# Substitutions in a minibinder against ribonuclease P protein

The target was the ribonuclease P protein component from the Parcubacteria group.

Target sequence: MKNSLSQDKDILRVLKQRPLFFPYFTVKMANNNEKTYRYTIIISKKAHKLAVQRNKIKRRIRAIINGNQEKIRICDFVISVKKQVYNIEPQQQREEIRKILLKSKILNV

Starting binder sequence: EEEEIEEEFEDFLDEALDMMEFYMAIRKDGDDSSSTFIKIVIDFFLWGFEDLMDAAPDSESRKEIKKLFKKFLEILESQ

Co-folded model of the target and the binder:
Amino acid sequence: MKNSLSQDKDILRVLKQRPLFFPYFTVKMANNNEKTYRYTIIISKKAHKLAVQRNKIKRRIRAIINGNQEKIRICDFVISVKKQVYNIEPQQQREEIRKILLKSKILNV
Amino acid sequence: EEEEIEEEFEDFLDEALDMMEFYMAIRKDGDDSSSTFIKIVIDFFLWGFEDLMDAAPDSESRKEIKKLFKKFLEILESQ
Repeated sequence: MKNSLSQDKDILRVLKQRPLFFPYFTVKMANNNEKTYRYTIIISKKAHKLAVQRNKIKRRIRAIINGNQEKIRICDFVISVKKQVYNIEPQQQREEIRKILLKSKILNV
Repeated sequence: EEEEIEEEFEDFLDEALDMMEFYMAIRKDGDDSSSTFIKIVIDFFLWGFEDLMDAAPDSESRKEIKKLFKKFLEILESQ
């Protein structure tokens, strides 16, 4: 997967950082020494038992990141998905995803 | 108000469990990694406690938040 944060040591380094808490997501981020951003998305079966539904929210997050890739800060980040995201419609999910990327300063405008 | 605080606390518990499950799925061998991850979970709860305390509207809410986190720490120590 493009721009994947995949090595366990890199993921742990980001997970050590102070979280930014939002209503539907939690964001953790750390500086890196890479030429690009890298990220991973955490969502468990507790958020939704159906893998199809978990994959849908992952795809929405990836689509917004990829659609703004020139404006993404060069850093490592982790997005944790809360179960409450399934209480809102897909269009609102997309709006909330953009909002947290802006508020965390991962997305520059 | 007291119900909202308990819901936010339960959300922190759920996220800590999600991080635990994620780490167990990706981890490689090593006792040092396990103790580091336990510290990550504890720090996550302390930051959640700080966030709830900063947002608390009155001393009664602060008292409830402290009570909930004290119960969590007791459960963690019994492990």

All structures and binding outcomes here were computed predictions, and none was checked by experiment.

## Trial 1: L17M and F44E

Together, L17M and F44E were expected to hurt, so the starting design remained the current lead. Binder F44, on helix 2, had rested against target P19 and F21, whereas binder L17 had only grazed target K46. The variant could not be placed reliably on the target, but a carboxylate was probably a poor partner for those two nonpolar rings.

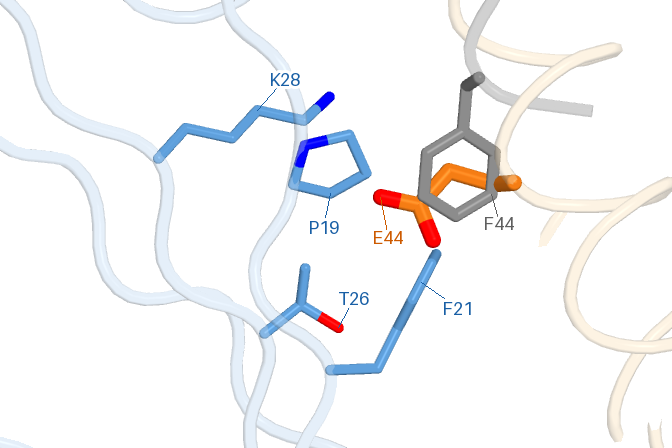
Binder F44E, with the old side chain in gray, the new one in orange, and target P19, F21, T26 and K28 in blue. In every panel, a dashed line is a polar contact in that particular model; the text follows the consensus of the predictions, so the two can differ.

## Trial 2: D18S and E50A

D18S with E50A left predicted binding about the same, and neither was kept. Binder S18 preserved the aspartate's hydrogen bond to target S44, while binder A50 gave up a salt bridge to target R18. That bridge seemed dispensable, as ion pairs exposed to water often are.

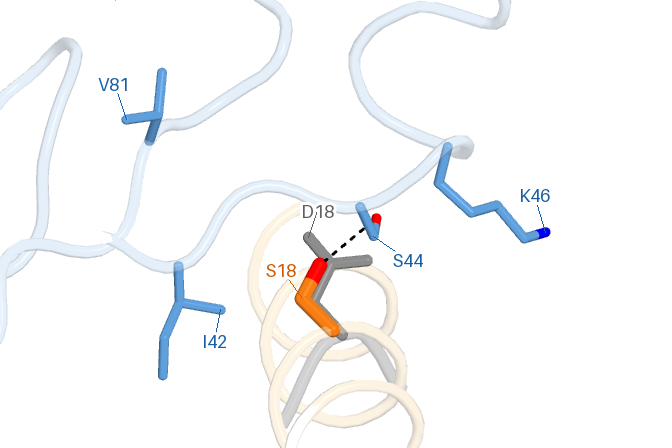
Binder D18S beside target I42, S44, K46 and V81.

## Trial 3: F12A and F44Q

With F12A and F44Q, the design was less likely to bind, by the model, and was set aside. The two binder phenylalanines had met target F21 from different helices. No dependable complex emerged, plausibly because a methyl group and a polar amide could not replace their broad nonpolar surfaces.

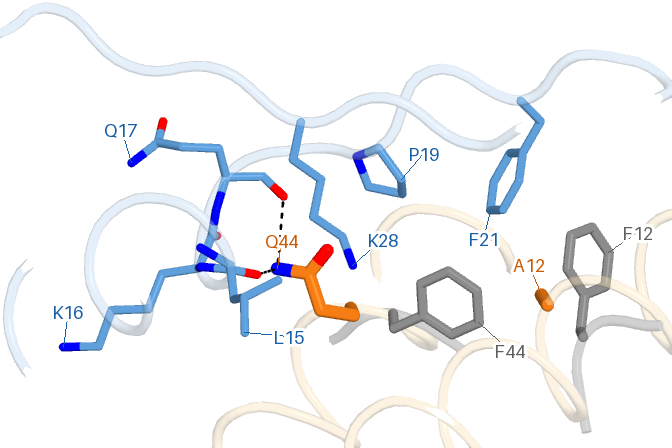
Binder F44Q and F12A with target L15, K16, Q17, P19, F21 and K28.

## Trial 4: D11S and D51Y

D11S and D51Y were expected to help, and both entered the current lead. Binder D11 had hydrogen-bonded to target Q84, while the serine only brushed target K82 and Q84. Binder position 51 still lay against target F21, now offering an aromatic ring in place of a charge, and binder E15 gained contact with target S80. Pairing the rings was a plausible source of the gain, although the trial did not separate the substitutions.

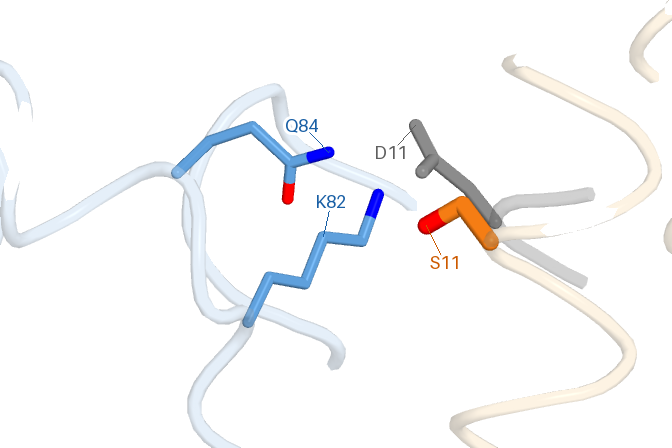
Binder D11S near target K82 and Q84.

## Trial 5: F12D and E77K

By the model, F12D with E77K made binding far less likely, and the pair was dropped. Binder E77, on helix 3, had made no lasting target contact, whereas binder F12 had leaned on target F21. Replacing that ring with a charge was the likelier cause, though the variant's own contacts were uncertain.

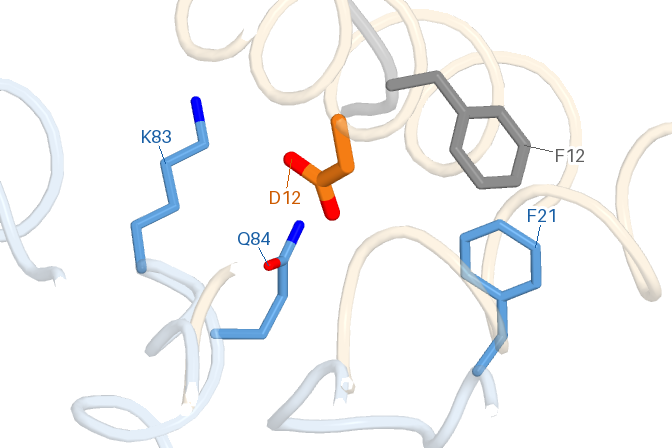
Binder F12D, overlaid on the earlier design's pose, with target F21, K83 and Q84.

## Trial 6: I26P and F44T

I26P and F44T were expected to hurt greatly, leaving the current lead unchanged. In that lead, binder I26 touched target D8 and I11, and binder F44 touched target F21 and K28. The variant had no trustworthy placement. Proline, which lacks a backbone amide hydrogen, may have distorted the end of helix 1, while threonine offered less nonpolar surface than phenylalanine.

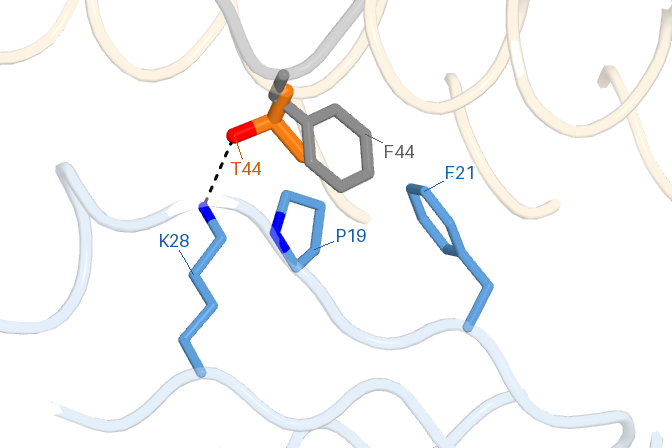
Binder F44T beside target P19, F21 and K28.

## Trial 7: F12D and D43N

The design carrying F12D and D43N was much less likely to bind, by the model, and was discarded. Its position on the target was unresolved. Binder D43 had lacked a steady partner, so suspicion again fell on the loss of binder F12 from beside target F21.

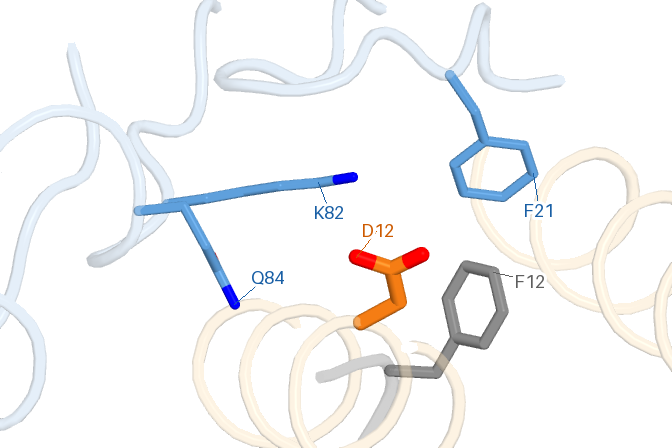
Binder F12D, superimposed on the earlier design's pose, with target F21, K82 and Q84.

## Trial 8: F12D and E15T

Combining F12D with E15T was expected to hurt severely, and the current lead stood. Binder E15 had hydrogen-bonded to target T26 and lain against target T26 and S80. Without a reliable complex, the threonine's effect could not be read, especially as the aspartate at binder position 12 had already accompanied two large setbacks.

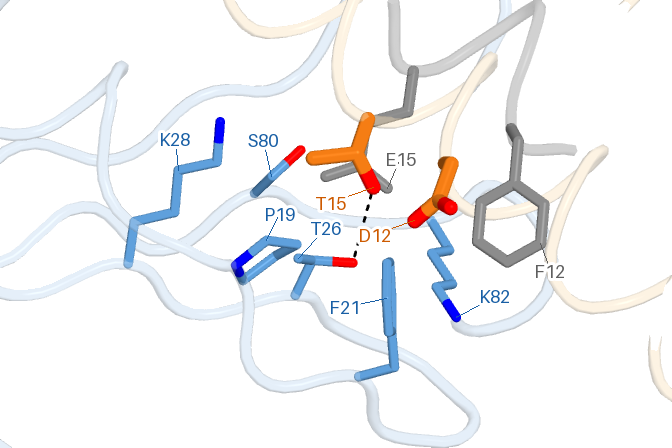
Binder E15T and F12D with target P19, F21, T26, K28, S80 and K82.

## Trial 9: I40V and Y51D

I40V and the reversion Y51D lowered the modelled likelihood of binding and were not retained. Binder V40 still touched target L15 and K16, and binder D51 still touched target F21, but binder D14 lost its salt bridge to target K46. The smaller side chains may have covered the same partners less fully. This agreed with a preference for tyrosine at binder position 51 without proving it.

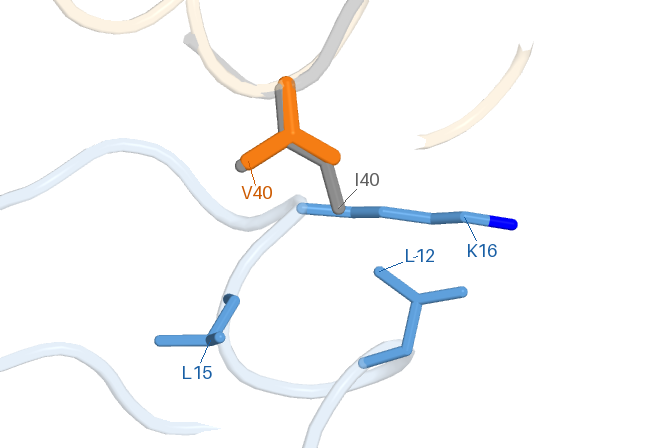
Binder I40V near target L12, L15 and K16.

## Trial 10: I26V and K28D

The binder substitutions I26V and K28D were expected to hurt and were left behind. The valine kept contact with target D8 but no longer reached target I11. In the binder's loop, position 28 lost its backbone hydrogen bond to target D8, perhaps because the two aspartates repelled each other.

Elsewhere, binder D18, F22 and I40 lost packing against target S44, I42 and L15, respectively. New contacts from binder E10, S11 and D14 to target K83, Q84 and K46 apparently did not compensate.

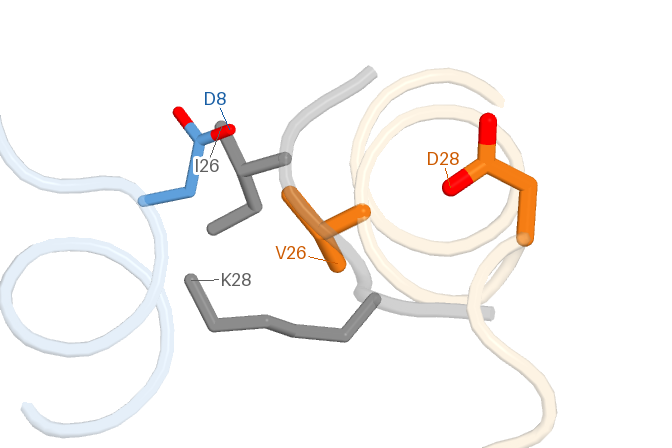
Binder I26V and K28D near target D8, with the old binder laid onto the new pose.

## Trial 11: F12Y and F44L

Binding was far less likely with F12Y and F44L, by the model, so neither was adopted. Both original rings had contacted target F21, and binder F44 had also met target K28. The variant yielded no credible complex to show whether the added hydroxyl or the leucine's shape was responsible. Even conservative substitutions could evidently be costly here.

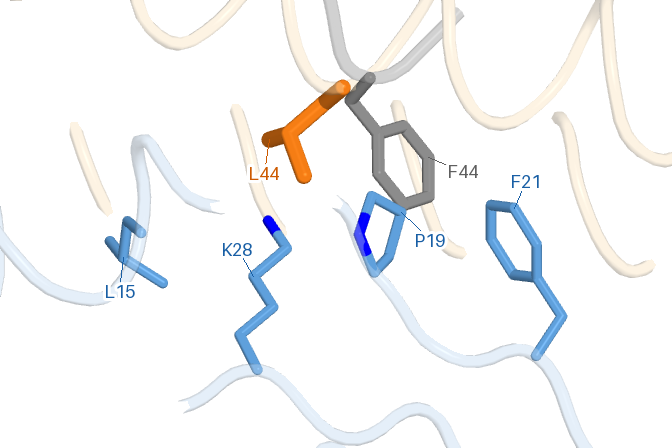
Binder F44L, overlaid on the earlier design's pose, with target L15, P19, F21 and K28.

## Trial 12: F44L and Y51I

F44L paired with Y51I was expected to hurt badly and was rejected. Two binder rings that had bordered target F21 became aliphatic side chains, and the binding geometry became uncertain. Both replacements were hydrophobic, which suggested that this patch demanded a particular fit as well as nonpolar character.

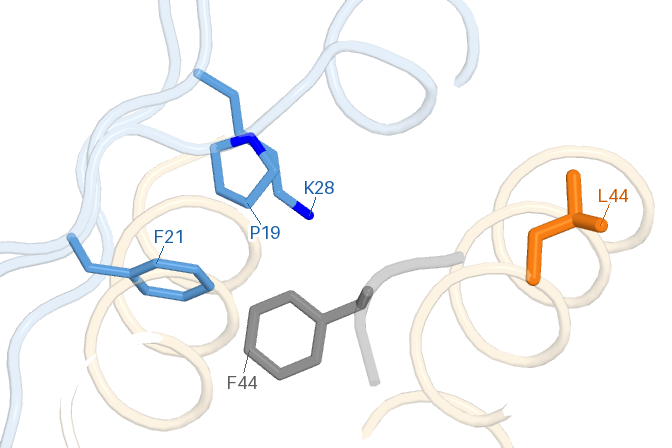
Binder F44L, placed on the earlier design's pose, with target P19, F21 and K28.

## Trial 13: I40M and E50S

By the model, I40M with E50S left the design much less likely to bind, and the current lead held. Binder I40 had nestled against target L15 and K16, and binder E50 had paired with target R18. The new contacts could not be assigned. Since that salt bridge had seemed expendable in trial 2, the longer, more flexible methionine was the stronger suspect.

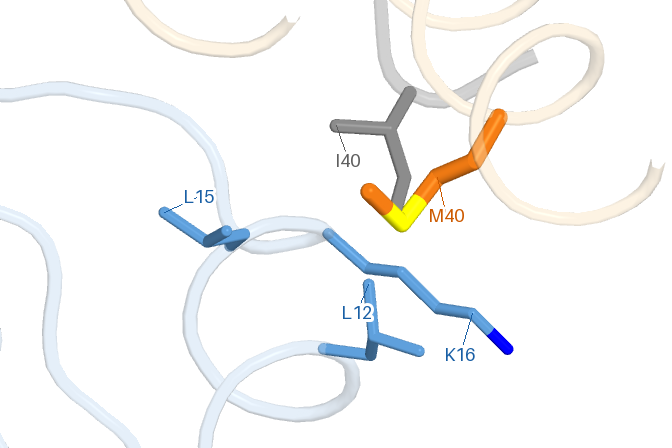
Binder I40M beside target L12, L15 and K16.

## Trial 14: E15T and F44I

E15T and F44I were expected to help, and they joined D11S and D51Y in the current lead. Binder T15 stayed against target T26 without the glutamate's hydrogen bond or its contact with target S80. Binder I44 met target P19 and F21, where phenylalanine had met target F21 and K28.

Other contacts shifted too. Binder M19 reached target L15, and the salt bridge to target K46 passed from binder D14, which now packed against that lysine, to binder D18. Packing was lost between binder D18 and target S44, and between binder I40 and target K16. The compact, beta-branched replacements may have let the helices settle differently. Isoleucine possibly fitted where leucine had not, but the accompanying substitutions differed.

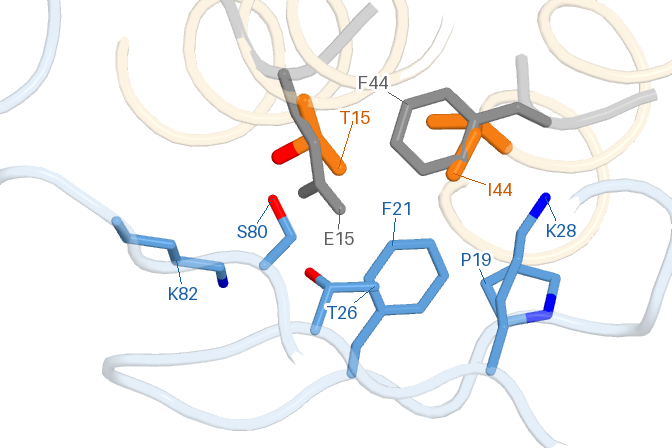
Binder E15T and F44I with target P19, F21, T26, K28, S80 and K82.

## Trial 15: E8R and K28R

Introducing E8R and K28R into the binder made binding far less likely, by the model, and both were abandoned. Binder E8 had skimmed target K82, while binder K28 had lain against target D8 and hydrogen-bonded to it through the backbone. An arginine might have been repelled by target K82 or crowded the loop, but no reliable structure settled the question.

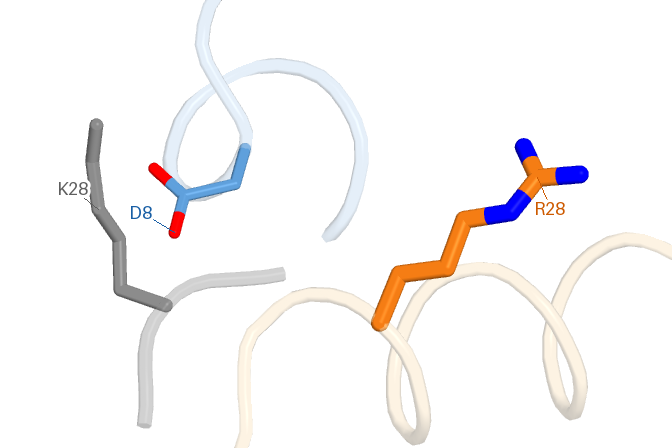
Binder K28R, superimposed on the earlier design's pose, with target D8.

## Trial 16: Y23W and T36E

Y23W with T36E was expected to make little difference, so the current lead stayed. Like the tyrosine, binder W23 covered target L12, but it exchanged packing against target D8 for a hydrogen bond to that residue's backbone. Binder position 36 left target L12 and formed a salt bridge with target K16. Binder I40 and W47 gained contact with target K16 and F21, respectively, while binder I44 lost target P19. The added polar bonds thus brought no clear net benefit.

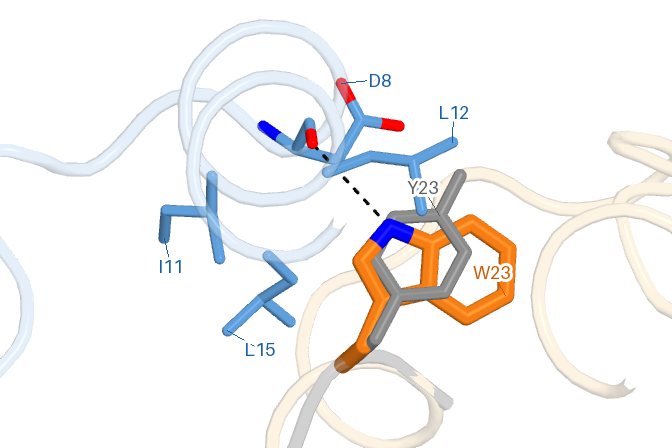
Binder Y23W near target D8, I11, L12 and L15.

## Trial 17: D43S and I44Y

The pair D43S and I44Y was expected to hurt greatly and was not carried forward. Binder D43 had only lightly touched target K16 and P19, whereas binder I44 had sat against target P19 and F21. The variant could not be positioned with confidence. Phenylalanine had been tolerated earlier, so tyrosine's extra length and hydroxyl were more plausible problems than its ring.

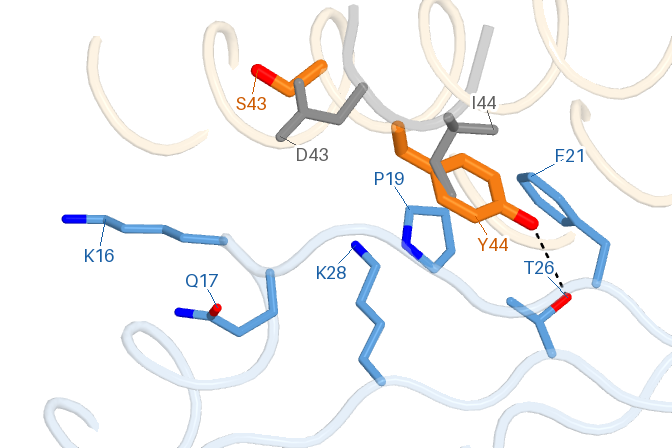
Binder I44Y and D43S with target K16, Q17, P19, F21, T26 and K28.

## Trial 18: I5L and D43N

With I5L and D43N, the design was more likely to bind, by the model, and became the current lead. Binder position 5 had no persistent target contact before or after. Binder N43, however, turned a glancing contact into hydrogen bonds with target K28 and the backbone of target K16. Unlike a carboxylate, an amide can both donate and accept hydrogen bonds, which probably suited this site, although a contribution from I5L was not excluded.

Binder I40 also took over from binder T36 against target L12, and binder K39 came alongside target K16 despite their like charges.

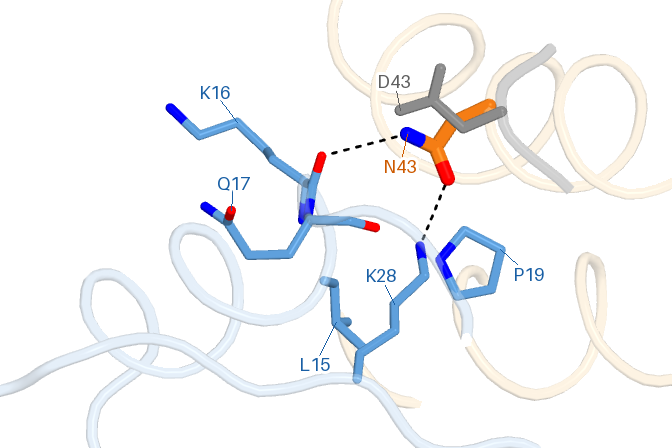
Binder D43N beside target L15, K16, Q17, P19 and K28.

## Trial 19: F12D and D32T

F12D and D32T were expected to hurt severely, and neither was kept. Binder D32, in a loop, had no regular target partner, while binder F12 had still rested on target F21. No dependable complex formed in the model. F12D had now accompanied a large loss with four different companions, strongly suggesting that it was the cause.

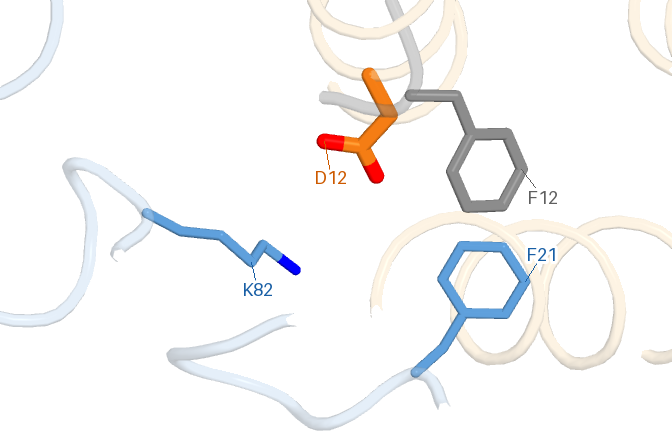
Binder F12D, overlaid on the earlier design's pose, with target F21 and K82.

## The design with I5L, D11S, E15T, D43N, F44I and D51Y

The best design was the one from trial 18. By the model, it was far more likely to bind than the starting design, and its interface was predicted with confidence.

Final binder sequence: EEEELEEEFESFLDTALDMMEFYMAIRKDGDDSSSTFIKIVINIFLWGFEYLMDAAPDSESRKEIKKLFKKFLEILESQ

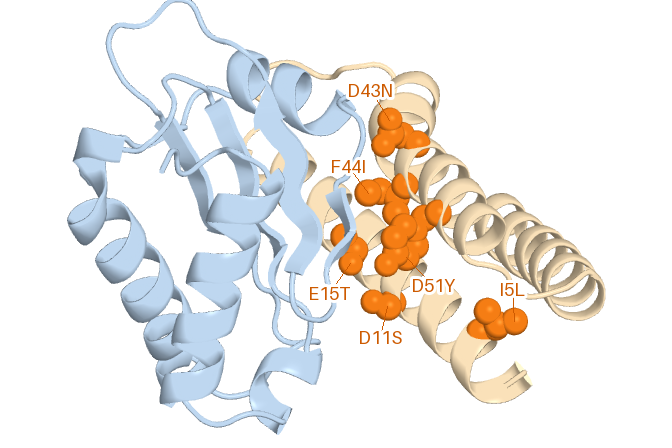
The whole final complex, with the target in pale blue, the binder in pale orange, and side chains that differ from the start as orange spheres.

## What the predictions favored

The predictions favored a nonpolar cluster around target F21, built from aromatic binder residues F12, W47 and Y51 together with I44. A second group, binder M19, F22, Y23, I26 and I40, covered the target helix bearing I11, L12 and L15, with binder F22 also reaching target T40 and I42.

Around these groups, the favored design placed a compact threonine at binder position 15 against target T26, and a neutral amide at position 43 by target K16 and K28. Acidic binder D18 and E21 paired with target K46, and the binder's loop held target D8 through the backbone at position 28. Serine at binder position 18, alanine at 50, tryptophan at 23 and glutamate at 36 were tolerated in the pairs tried.

The predictions most consistently disfavored aspartate at binder position 12. They also went against designs with polar residues, leucine or tyrosine at 44, replacements for isoleucine at 26 or 40, or replacements for lysine at 28. Because every trial changed two residues, these preferences remained inferences: E15T and D43N each first appeared in a poor variant alongside F12D, yet both belonged to the best design.